# Side-chain swaps in a nanobody designed against HPr

The target was the phosphocarrier protein HPr from Rhodospirillales.

Target sequence: MTIKKELEIINQRGLHARAASKLVDVVKKYKSRVTVSKSGQKVTGNSILGLMMLAAGFGDKVIFEVTGEDEQESFEAIKILINNRFDEE

Starting nanobody, numbered sequentially along the chain: QVQLQESGGGLVQPGGSLRLSCAASGDTSNIHLRGWYRQSPGKQRELVATIFIDGETLHVYSVKGRFTISRENAKNAWYLQMNSLKPEDTGVYYCHAFFPSGGRSWGQGTQVTVSS

Here is the predicted structure of the unmutated complex.
């Protein structure tokens, strides 16, 4: 089974290097595979450079696809991080 | 194979505090994730906080700064300190354990009611 959900980037600096690093740290705590998409581009959720290449800024919508035994737990953690504005504000 | 038992719930006035405890018994050496979920009336169960093996924590935005998850490895226990409680925190709180094999354990739930 796969979770596929859209989340909005709400930190002012968007998915820059520090935010991407924090997202990768969260993704790596879980066994599920994460794919992140914006505007037709797909990247793996465990690549800081990949995530930065999405150029996702404040207000941008990004699709998360999460697949694995802990997909529910992984997605909920990702949602928490994003809604906490990557702990930047 | 792991059994979880919550304690510490109850009735409290707005602004008050409660400390929830989760005691784990059985083969606790394999727990990968430790957490707290809650279910408010009319809503689905939601993650409140989790503590990872390395000690890092995550808290849902609505409780950040008010709730703190912690653990005590010697007692196979983890806790949720709930401060500055609000009526919207009312619900049944469940401790949660996730295993490397993909299995999950849940406690039976403890009621938290925040009401004047």
């Amino acid at each position: 089974m796969t979770i596929k959900k859209e989340l909005e980037i709400i930190n002012q600096r968007g998915l820059h290097a520090r935010a991407a690093s924090k997202l990768v740290d969260v993704v790596k705590k879980y066994k599920s595979r994460v794919t992140v998409s914006k505007s037709g581009q797909k990247v793996t959720g465990n690549s800081i450079l990949g995530l930065m290449m999405l150029a996702a800024g404040f207000g941008d919508k990004v699709i998360f696809e999460v697949t694995g035994e802990d997909e529910q737990e992984s997605f909920e953690a990702i949602k928490i991080l994003i809604n906490n504005r990557f702990d930047e504000e | 194979q792991v059994q979880l038992q919550e304690s510490g719930g109850g009735l409290v006035q707005p602004g008050g505090s409660l400390r929830l405890s989760c005691a784990a018994s059985g083969d606790t050496s394999n727990i990968h994730l430790r957490g707290w979920y809650r279910q408010s009336p009319g809503k689905q169960r939601e993650l409140v906080a989790t503590i990872f093996i390395d000690g890092e924590t995550l808290h849902v935005y609505s409780v950040k700064g008010r709730f703190t998850i912690s653990r005590e490895n010697a007692k196979n226990a983890w806790y949720l300190q709930m401060n500055s409680l609000k009526p919207e925190d009312t619900g049944v709180y469940y401790c949660h354990a996730f295993f490397p094999s993909g299995g999950r354990s849940w406690g039976q739930g403890t009621q938290v009611t925040v009401s004047s």

All structures and outcomes here were computed, not measured, and come from assessing the interfaces of predicted complexes.

## The CDR2 loop

The first mutant combined F52M and D54E, and its predicted binding ended up far worse than that of the starting nanobody. In the binder's CDR2, Phe52 had rested against the target's Lys29 and Tyr30, while Asp54 formed a salt bridge with the same lysine. The swaps kept hydrophobicity and charge but brought in longer, more flexible side chains. The mutant could not be placed reliably on the target, so the start remained the parent sequence, meaning the best design so far.

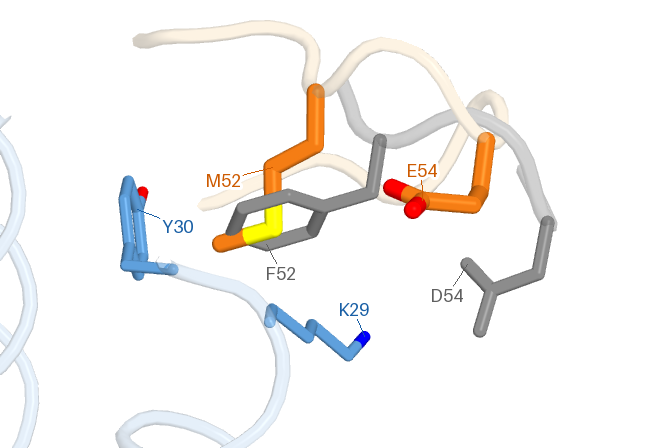
F52M and D54E beside the target's Lys29 and Tyr30, with old side chains in gray, new ones in orange and target residues in blue. Each close-up shows one of several predicted models, with close polar atoms joined by dashes; the discussion ignores those that don't recur across predictions.

Predicted binding by the F52E and F98I mutant trailed that of the parent sequence. The binder lost a ring from each of two loops: Phe52 in CDR2, and Phe98 in CDR3, which had lain across the target's Glu69, Asp70 and Glu73. A glutamate might have been expected to suit the target's Lys29, but no dependable binding mode emerged.

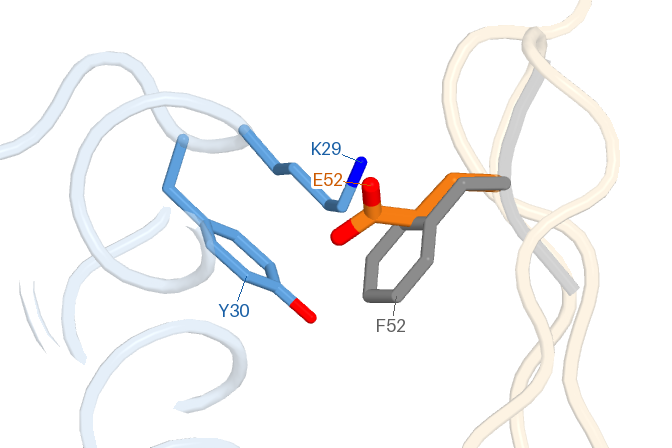
F52E near the target's Lys29 and Tyr30, with the mutant overlaid on the earlier design's pose.

Next came F52Y with R104H, a binder predicted to bind far more weakly than the parent sequence. Its position on the target was uncertain. Arg104, in the binder's CDR3, had formed a salt bridge with the target's Glu73 and a hydrogen bond to the backbone of Glu69. Histidine is shorter and mostly neutral, so it probably could not do both jobs, though the tyrosine may have contributed too.

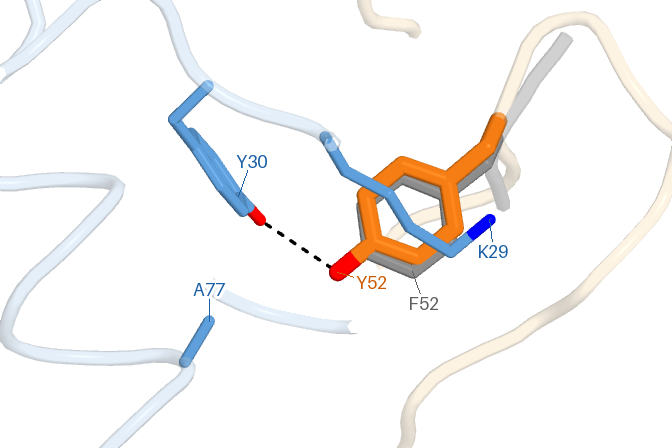
F52Y with the target's Lys29, Tyr30 and Ala77.

With F52I and G102N, computed binding came out much weaker than for the parent sequence. Isoleucine put a branched side chain where a flat ring had met the target's Lys29 and Tyr30, whereas the binder's Gly102, in CDR3, had only grazed the target's Glu69. The lost ring seemed the likelier cause, but the modelled arrangement was too uncertain to confirm it.

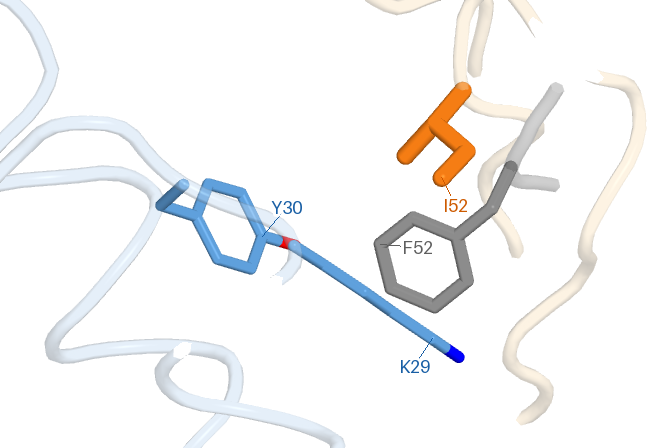
F52I next to the target's Lys29 and Tyr30.

Bearing F52Y alone, the binder was predicted to bind less strongly. The swap merely added a hydroxyl to the ring facing the target's Lys29 and Tyr30, yet no reliable pose was found, and the contacts offered no explanation. The drop was smaller than when R104H accompanied it, which suggested that the histidine had carried a cost of its own.

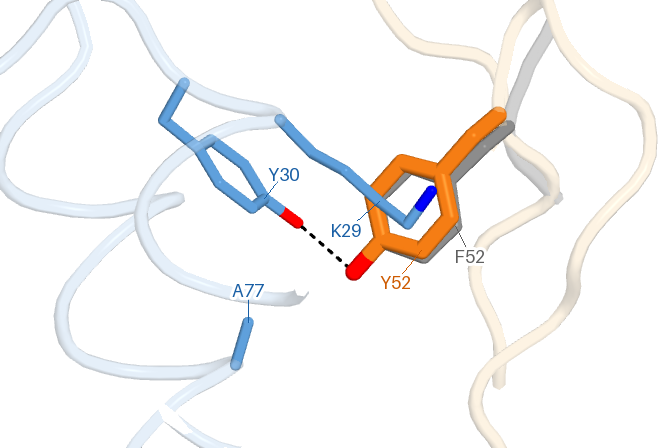
F52Y alongside the target's Lys29, Tyr30 and Ala77.

Following D54K, the complex showed impaired binding in the prediction. The binder's Asp54 had paired with the target's Lys29, and the swap put a positive charge in place of that negative partner. A lost salt bridge and repulsion between the lysines were a plausible reading, although the mutant had no well-defined placement to inspect.

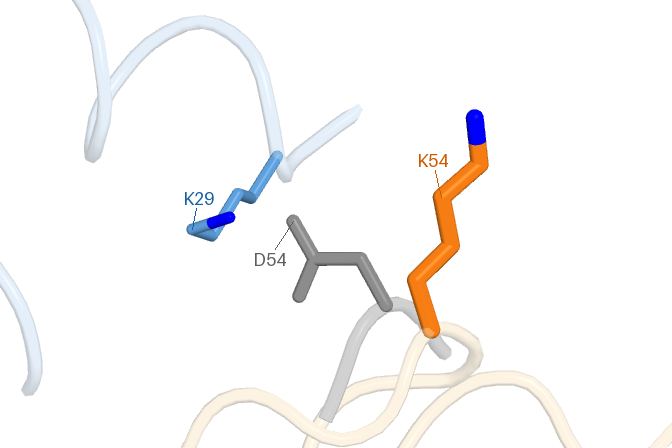
D54K and the target's Lys29.

## The CDR3 loop

As for F98N with G102Y, predicted binding ended up worse. A small amide replaced the binder ring that had covered the target's Glu69, Asp70 and Glu73, and a bulky tyrosine replaced a glycine at the edge of the interface. Either the lost surface or a change in loop shape could have been responsible. The model did not settle on a convincing complex.

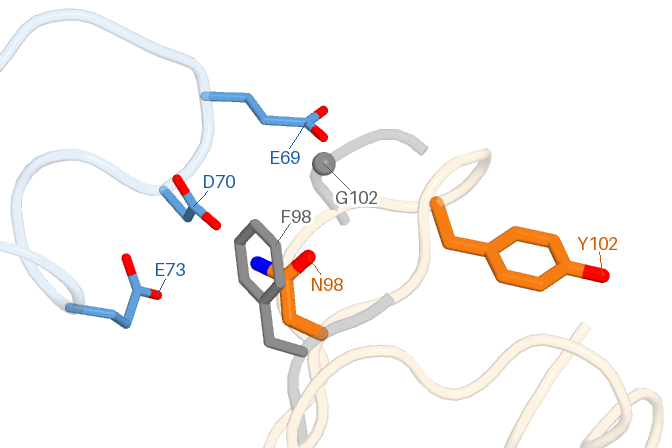
F98N and G102Y with the target's Glu69, Asp70 and Glu73.

Predicted binding by the S101T and G102N mutant far surpassed that of the parent sequence. The binder's Ser101 and Gly102 had only brushed the target's Glu69, and neither Thr101 nor Asn102 kept any consistent contact with the target, so direct interactions did not explain the gain. Adding a branched side chain and removing a glycine may have restricted CDR3 to a useful shape. Neither swap was tried alone, and G102N had already appeared in a poor mutant with F52I. The pair was carried forward as the new parent sequence.

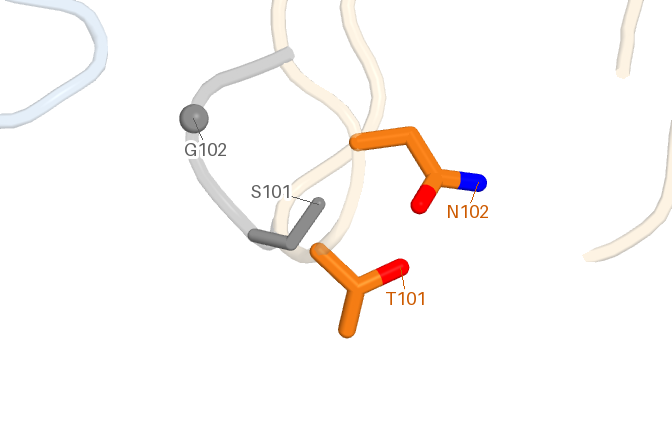
S101T and G102N, with the old binder overlaid on the new pose and no target residue near enough to be drawn.

## The aromatic contacts of CDR2 and CDR3

F52Y was then evaluated on this background, and the binder was predicted to bind more strongly than the parent sequence. Tyr52 kept the ring's contacts with the target's Lys29 and Tyr30 and added a hydrogen bond to Tyr30. The same swap had hurt the starting nanobody, so its value depended on the rest of the binder. Perhaps the hydroxyl could help only once the altered CDR3 had steadied the complex. Tyr52 joined Thr101 and Asn102 in the parent sequence.

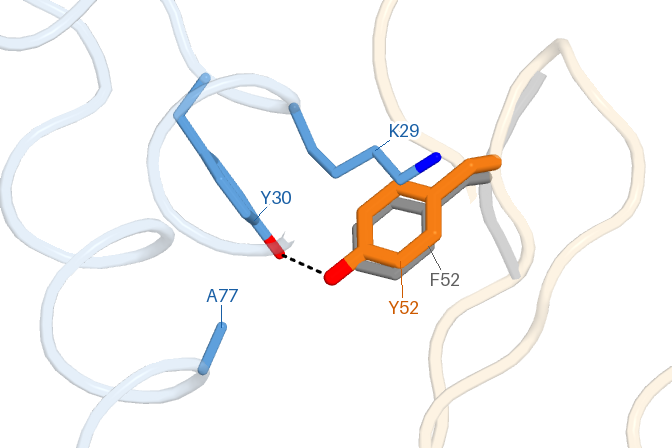
F52Y among the target's Lys29, Tyr30 and Ala77.

With F98I, modelled binding came out far weaker than for the parent sequence, and the binder no longer had a trustworthy placement. This single swap showed that hydrophobicity was not enough at position 98. The target's Glu69, Asp70 and Glu73 are charged at their tips, but their carbon stems and backbone offer a surface that a broad ring presumably covered better than isoleucine could.

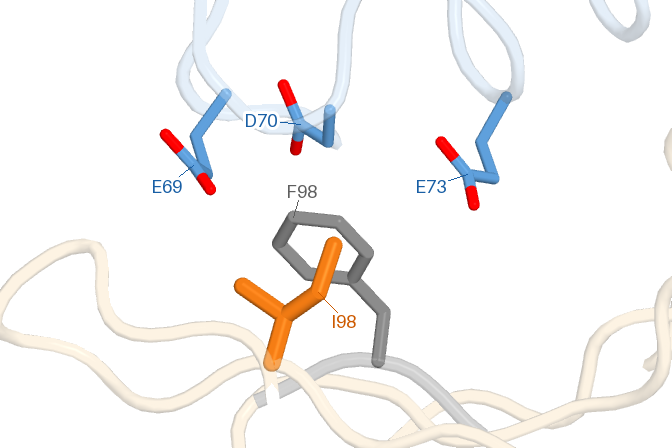
F98I by the target's Glu69, Asp70 and Glu73.

Bearing H32D and Y52D, the binder was expected to bind the target much less strongly. His32, in the binder's CDR1, had hydrogen-bonded to the backbone of the target's Lys29 and leaned against Lys31, while Tyr52 had engaged Lys29 and Tyr30. Aspartates might seem a good match for those lysines, but the modelled complex became unreliable. Charge apparently could not make up for losing the rings and their hydrogen-bond donors.

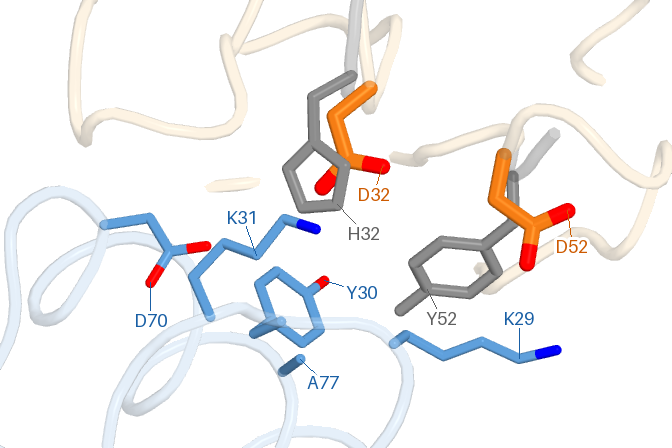
H32D and Y52D with the target's Lys29, Tyr30, Lys31, Asp70 and Ala77, the mutant overlaid on the earlier design's pose.

Following Y52E and F98V, the complex showed severely impaired predicted binding and had no clear geometry. The binder again gave up both the ring against the target's Lys29 and Tyr30 and the ring against Glu69, Asp70 and Glu73. Since isoleucine at position 98 had been very costly by itself, the still smaller valine might have sufficed, and the glutamate's share could not be separated.

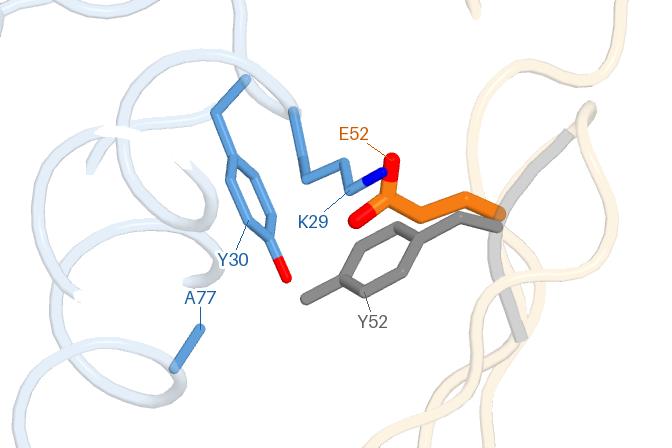
Y52E near the target's Lys29, Tyr30 and Ala77, with the mutant superimposed on the earlier design's pose.

As for Y52W with R104H, the binder ended up far worse in predicted binding, with no dependable pose. Tryptophan kept position 52 aromatic but was larger and lacked the hydroxyl of Tyr52, the residue that had hydrogen-bonded to the target's Tyr30. Histidine again replaced the arginine that had held the target's Glu69 and Glu73, so this mutant said little about tryptophan alone.

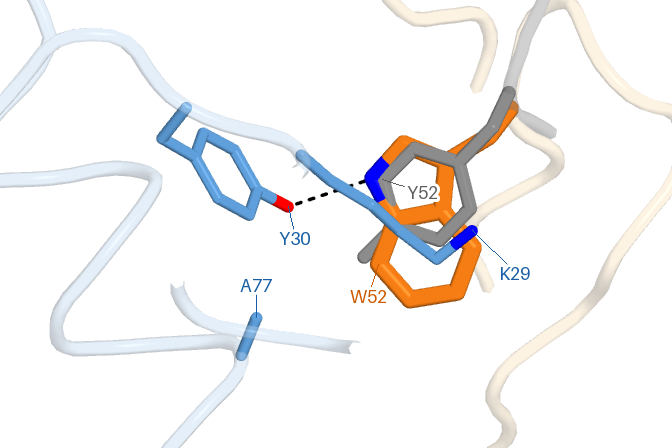
Y52W beside the target's Lys29, Tyr30 and Ala77.

## Around the target's Tyr30 and Glu73

Computed binding by the L33I and D54Y mutant fell short of that of the parent sequence. In the binder's CDR1, Ile33 touched the target's Tyr30 and Glu73 just as Leu33 had. Tyr54, however, made no lasting contact where Asp54 had formed a salt bridge with the target's Lys29. That missing charge pair was the more visible explanation, although the isoleucine could also have fitted less well.

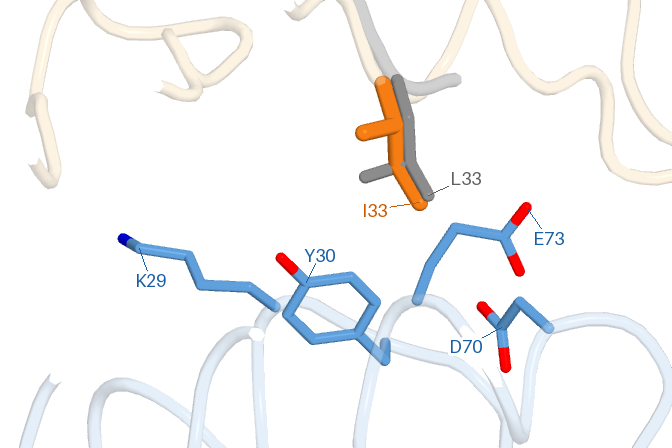
L33I with the target's Lys29, Tyr30, Asp70 and Glu73.

The mutant with F98W and P100F was predicted to bind more weakly than the parent sequence. Trp98 still lay against the target's Glu69, Asp70 and Glu73. At position 100, a glancing contact with the target's Glu69 gave way to an equally faint one with Lys31. The contacts therefore did not account for the decline. The larger ring at 98 or the loss of proline's constraint on CDR3 might have done so.

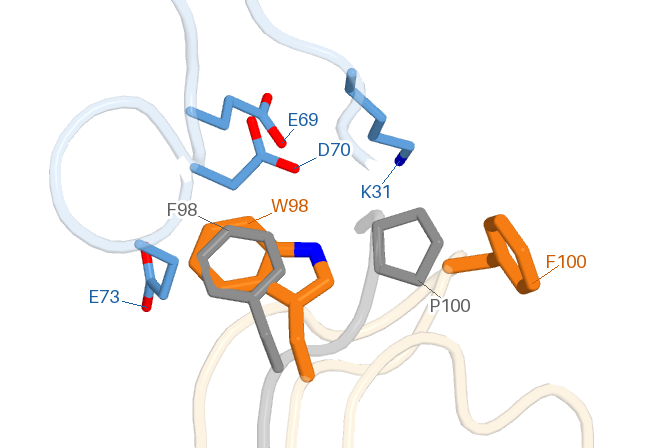
F98W and P100F with the target's Lys31, Glu69, Asp70 and Glu73.

With R104K, predicted binding came out far weaker than for the parent sequence. The binder's Lys104 kept the salt bridge to the target's Glu73 but lost the hydrogen bond to the backbone of Glu69. Positive charge alone was evidently insufficient. Arginine's flat guanidinium group can donate hydrogen bonds in several directions, which probably let it hold the target's loop and helix together, a reading that also fitted both R104H mutants.

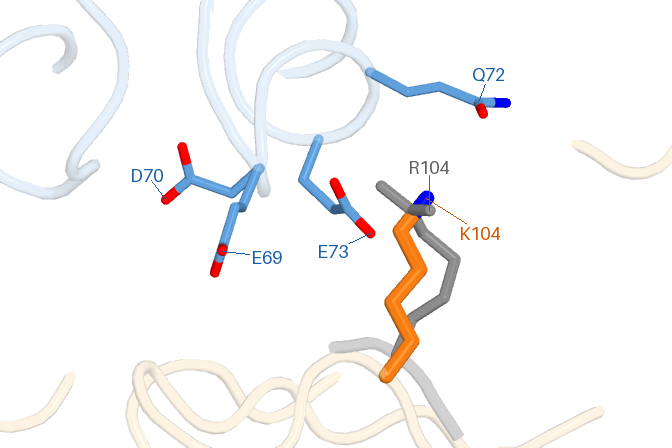
R104K facing the target's Glu69, Asp70, Gln72 and Glu73.

## CDR1, CDR2 and the target's helices

Bearing D54L and L58V, the binder was predicted to bind much less strongly, and its placement was unresolved. Leucine at 54 could not form a salt bridge with the target's Lys29. Leu58, also in the binder's CDR2, had sat on a hydrophobic stretch of target helix at Ala77 and Ile80, which the shorter valine may have struggled to reach. Either loss could have mattered.

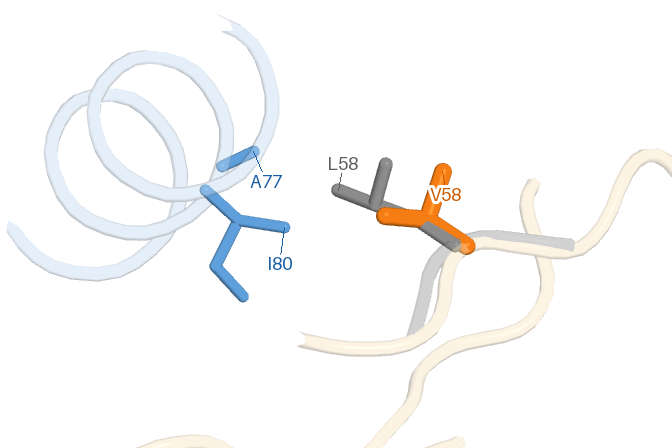
L58V near the target's Ala77 and Ile80, with the mutant overlaid on the earlier design's pose.

Following L33G and L58V, the modelled complex showed greatly impaired binding. Glycine removed the binder side chain that had filled the space by the target's Tyr30 and Glu73, and valine again shortened the one over Ala77 and Ile80. Shrinking both probably left the surfaces poorly matched, but without a credible pose neither swap could be singled out.

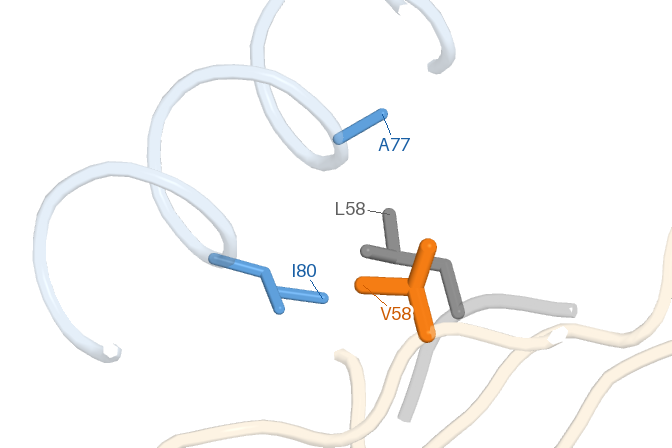
L58V by the target's Ala77 and Ile80.

As for L33Y with E56M, the binder ended up with better predicted binding. Tyr33 kept the leucine's contacts with the target's Tyr30 and Glu73, and also reached Asp70, lying against it and forming a hydrogen bond. In CDR2, Met56 traded the glutamate's salt bridge to the target's Lys29 for nonpolar contact with that residue, while Asp54 still supplied a countercharge.

The surroundings shifted too. The binder's Pro100 gained a backbone hydrogen bond to the target's Lys31, as it had made in the starting design, while Leu58 lost contact with the target's Ile80 and Phe98 with Glu73. The tyrosine's extra reach was an appealing explanation, but the credit could not be divided between the swaps. Both were kept.

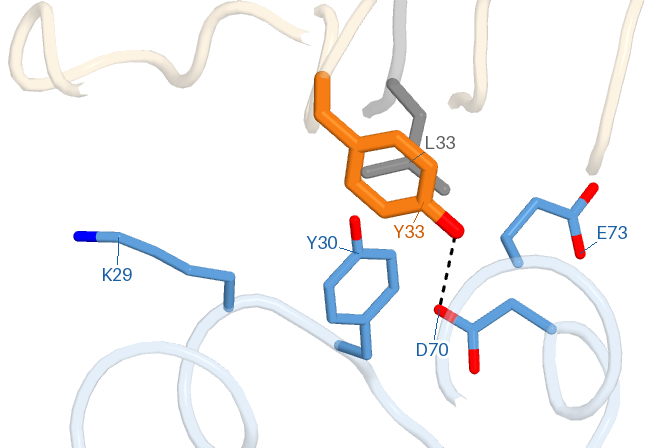
L33Y with the target's Lys29, Tyr30, Asp70 and Glu73.

## What HPr wants from a binder

The best design carried L33Y, F52Y, E56M, S101T and G102N. It had a confidently modelled interface and was predicted to bind far better than the starting nanobody.

Final sequence: QVQLQESGGGLVQPGGSLRLSCAASGDTSNIHYRGWYRQSPGKQRELVATIYIDGMTLHVYSVKGRFTISRENAKNAWYLQMNSLKPEDTGVYYCHAFFPTNGRSWGQGTQVTVSS

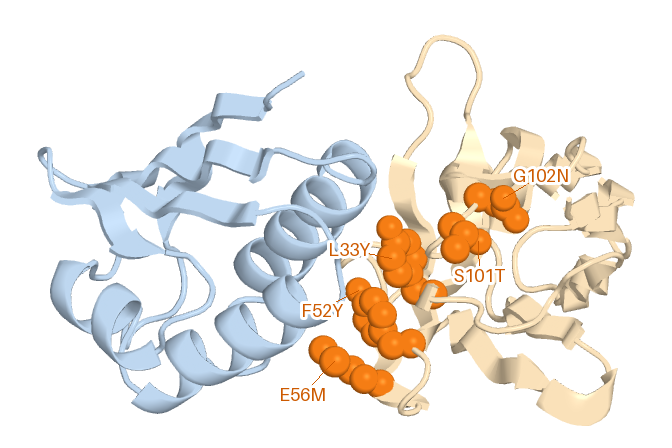
The whole final complex, with the target in pale blue, the binder in pale orange and side chains that differ from the start as orange spheres.

Around the target's Lys29 and Tyr30, the predictions favored an aromatic ring at binder position 52 and a short acid at 54. Tyrosine beat phenylalanine at 52 only after CDR3 had been altered. Tyr33 and Met56 were favored as a pair, the former spanning the target's Tyr30 and Asp70 and the latter lying along Lys29. The binder's His32 and Pro100 added hydrogen bonds to the target's Lys29 and Lys31, respectively.

At the target's acidic Glu69, Asp70 and Glu73, the predictions favored phenylalanine at binder position 98 and specifically arginine at 104, with the binder's His96 also hydrogen-bonding to Glu73. Thr101 and Asn102 together brought a large predicted gain without steady target contact, so loop residues beside the interface deserved attention too.

Farther along the target, Glu76, Ala77 and Ile80 were covered by the binder's hydrophobic Leu47, Leu58 and Val60. The binder's His59, Tyr61 and Lys64 met the target's Asn84, and Lys64 paired with Asp87. Of these binder positions only 58 was varied, so the others were features of the model whose importance went untested.

The predictions argued most directly against isoleucine at 98, lysine at 104 and a reversed charge at 54, each of which was tried alone. With less certainty, because other swaps came along, they also disfavored non-aromatic residues at 52, any other replacement tried for Asp54, aspartate at 32, and smaller side chains at 33 and 58. Overall they favored rings and well-placed hydrogen-bond donors whose shape fitted the target, and matching charge or hydrophobicity alone was not enough.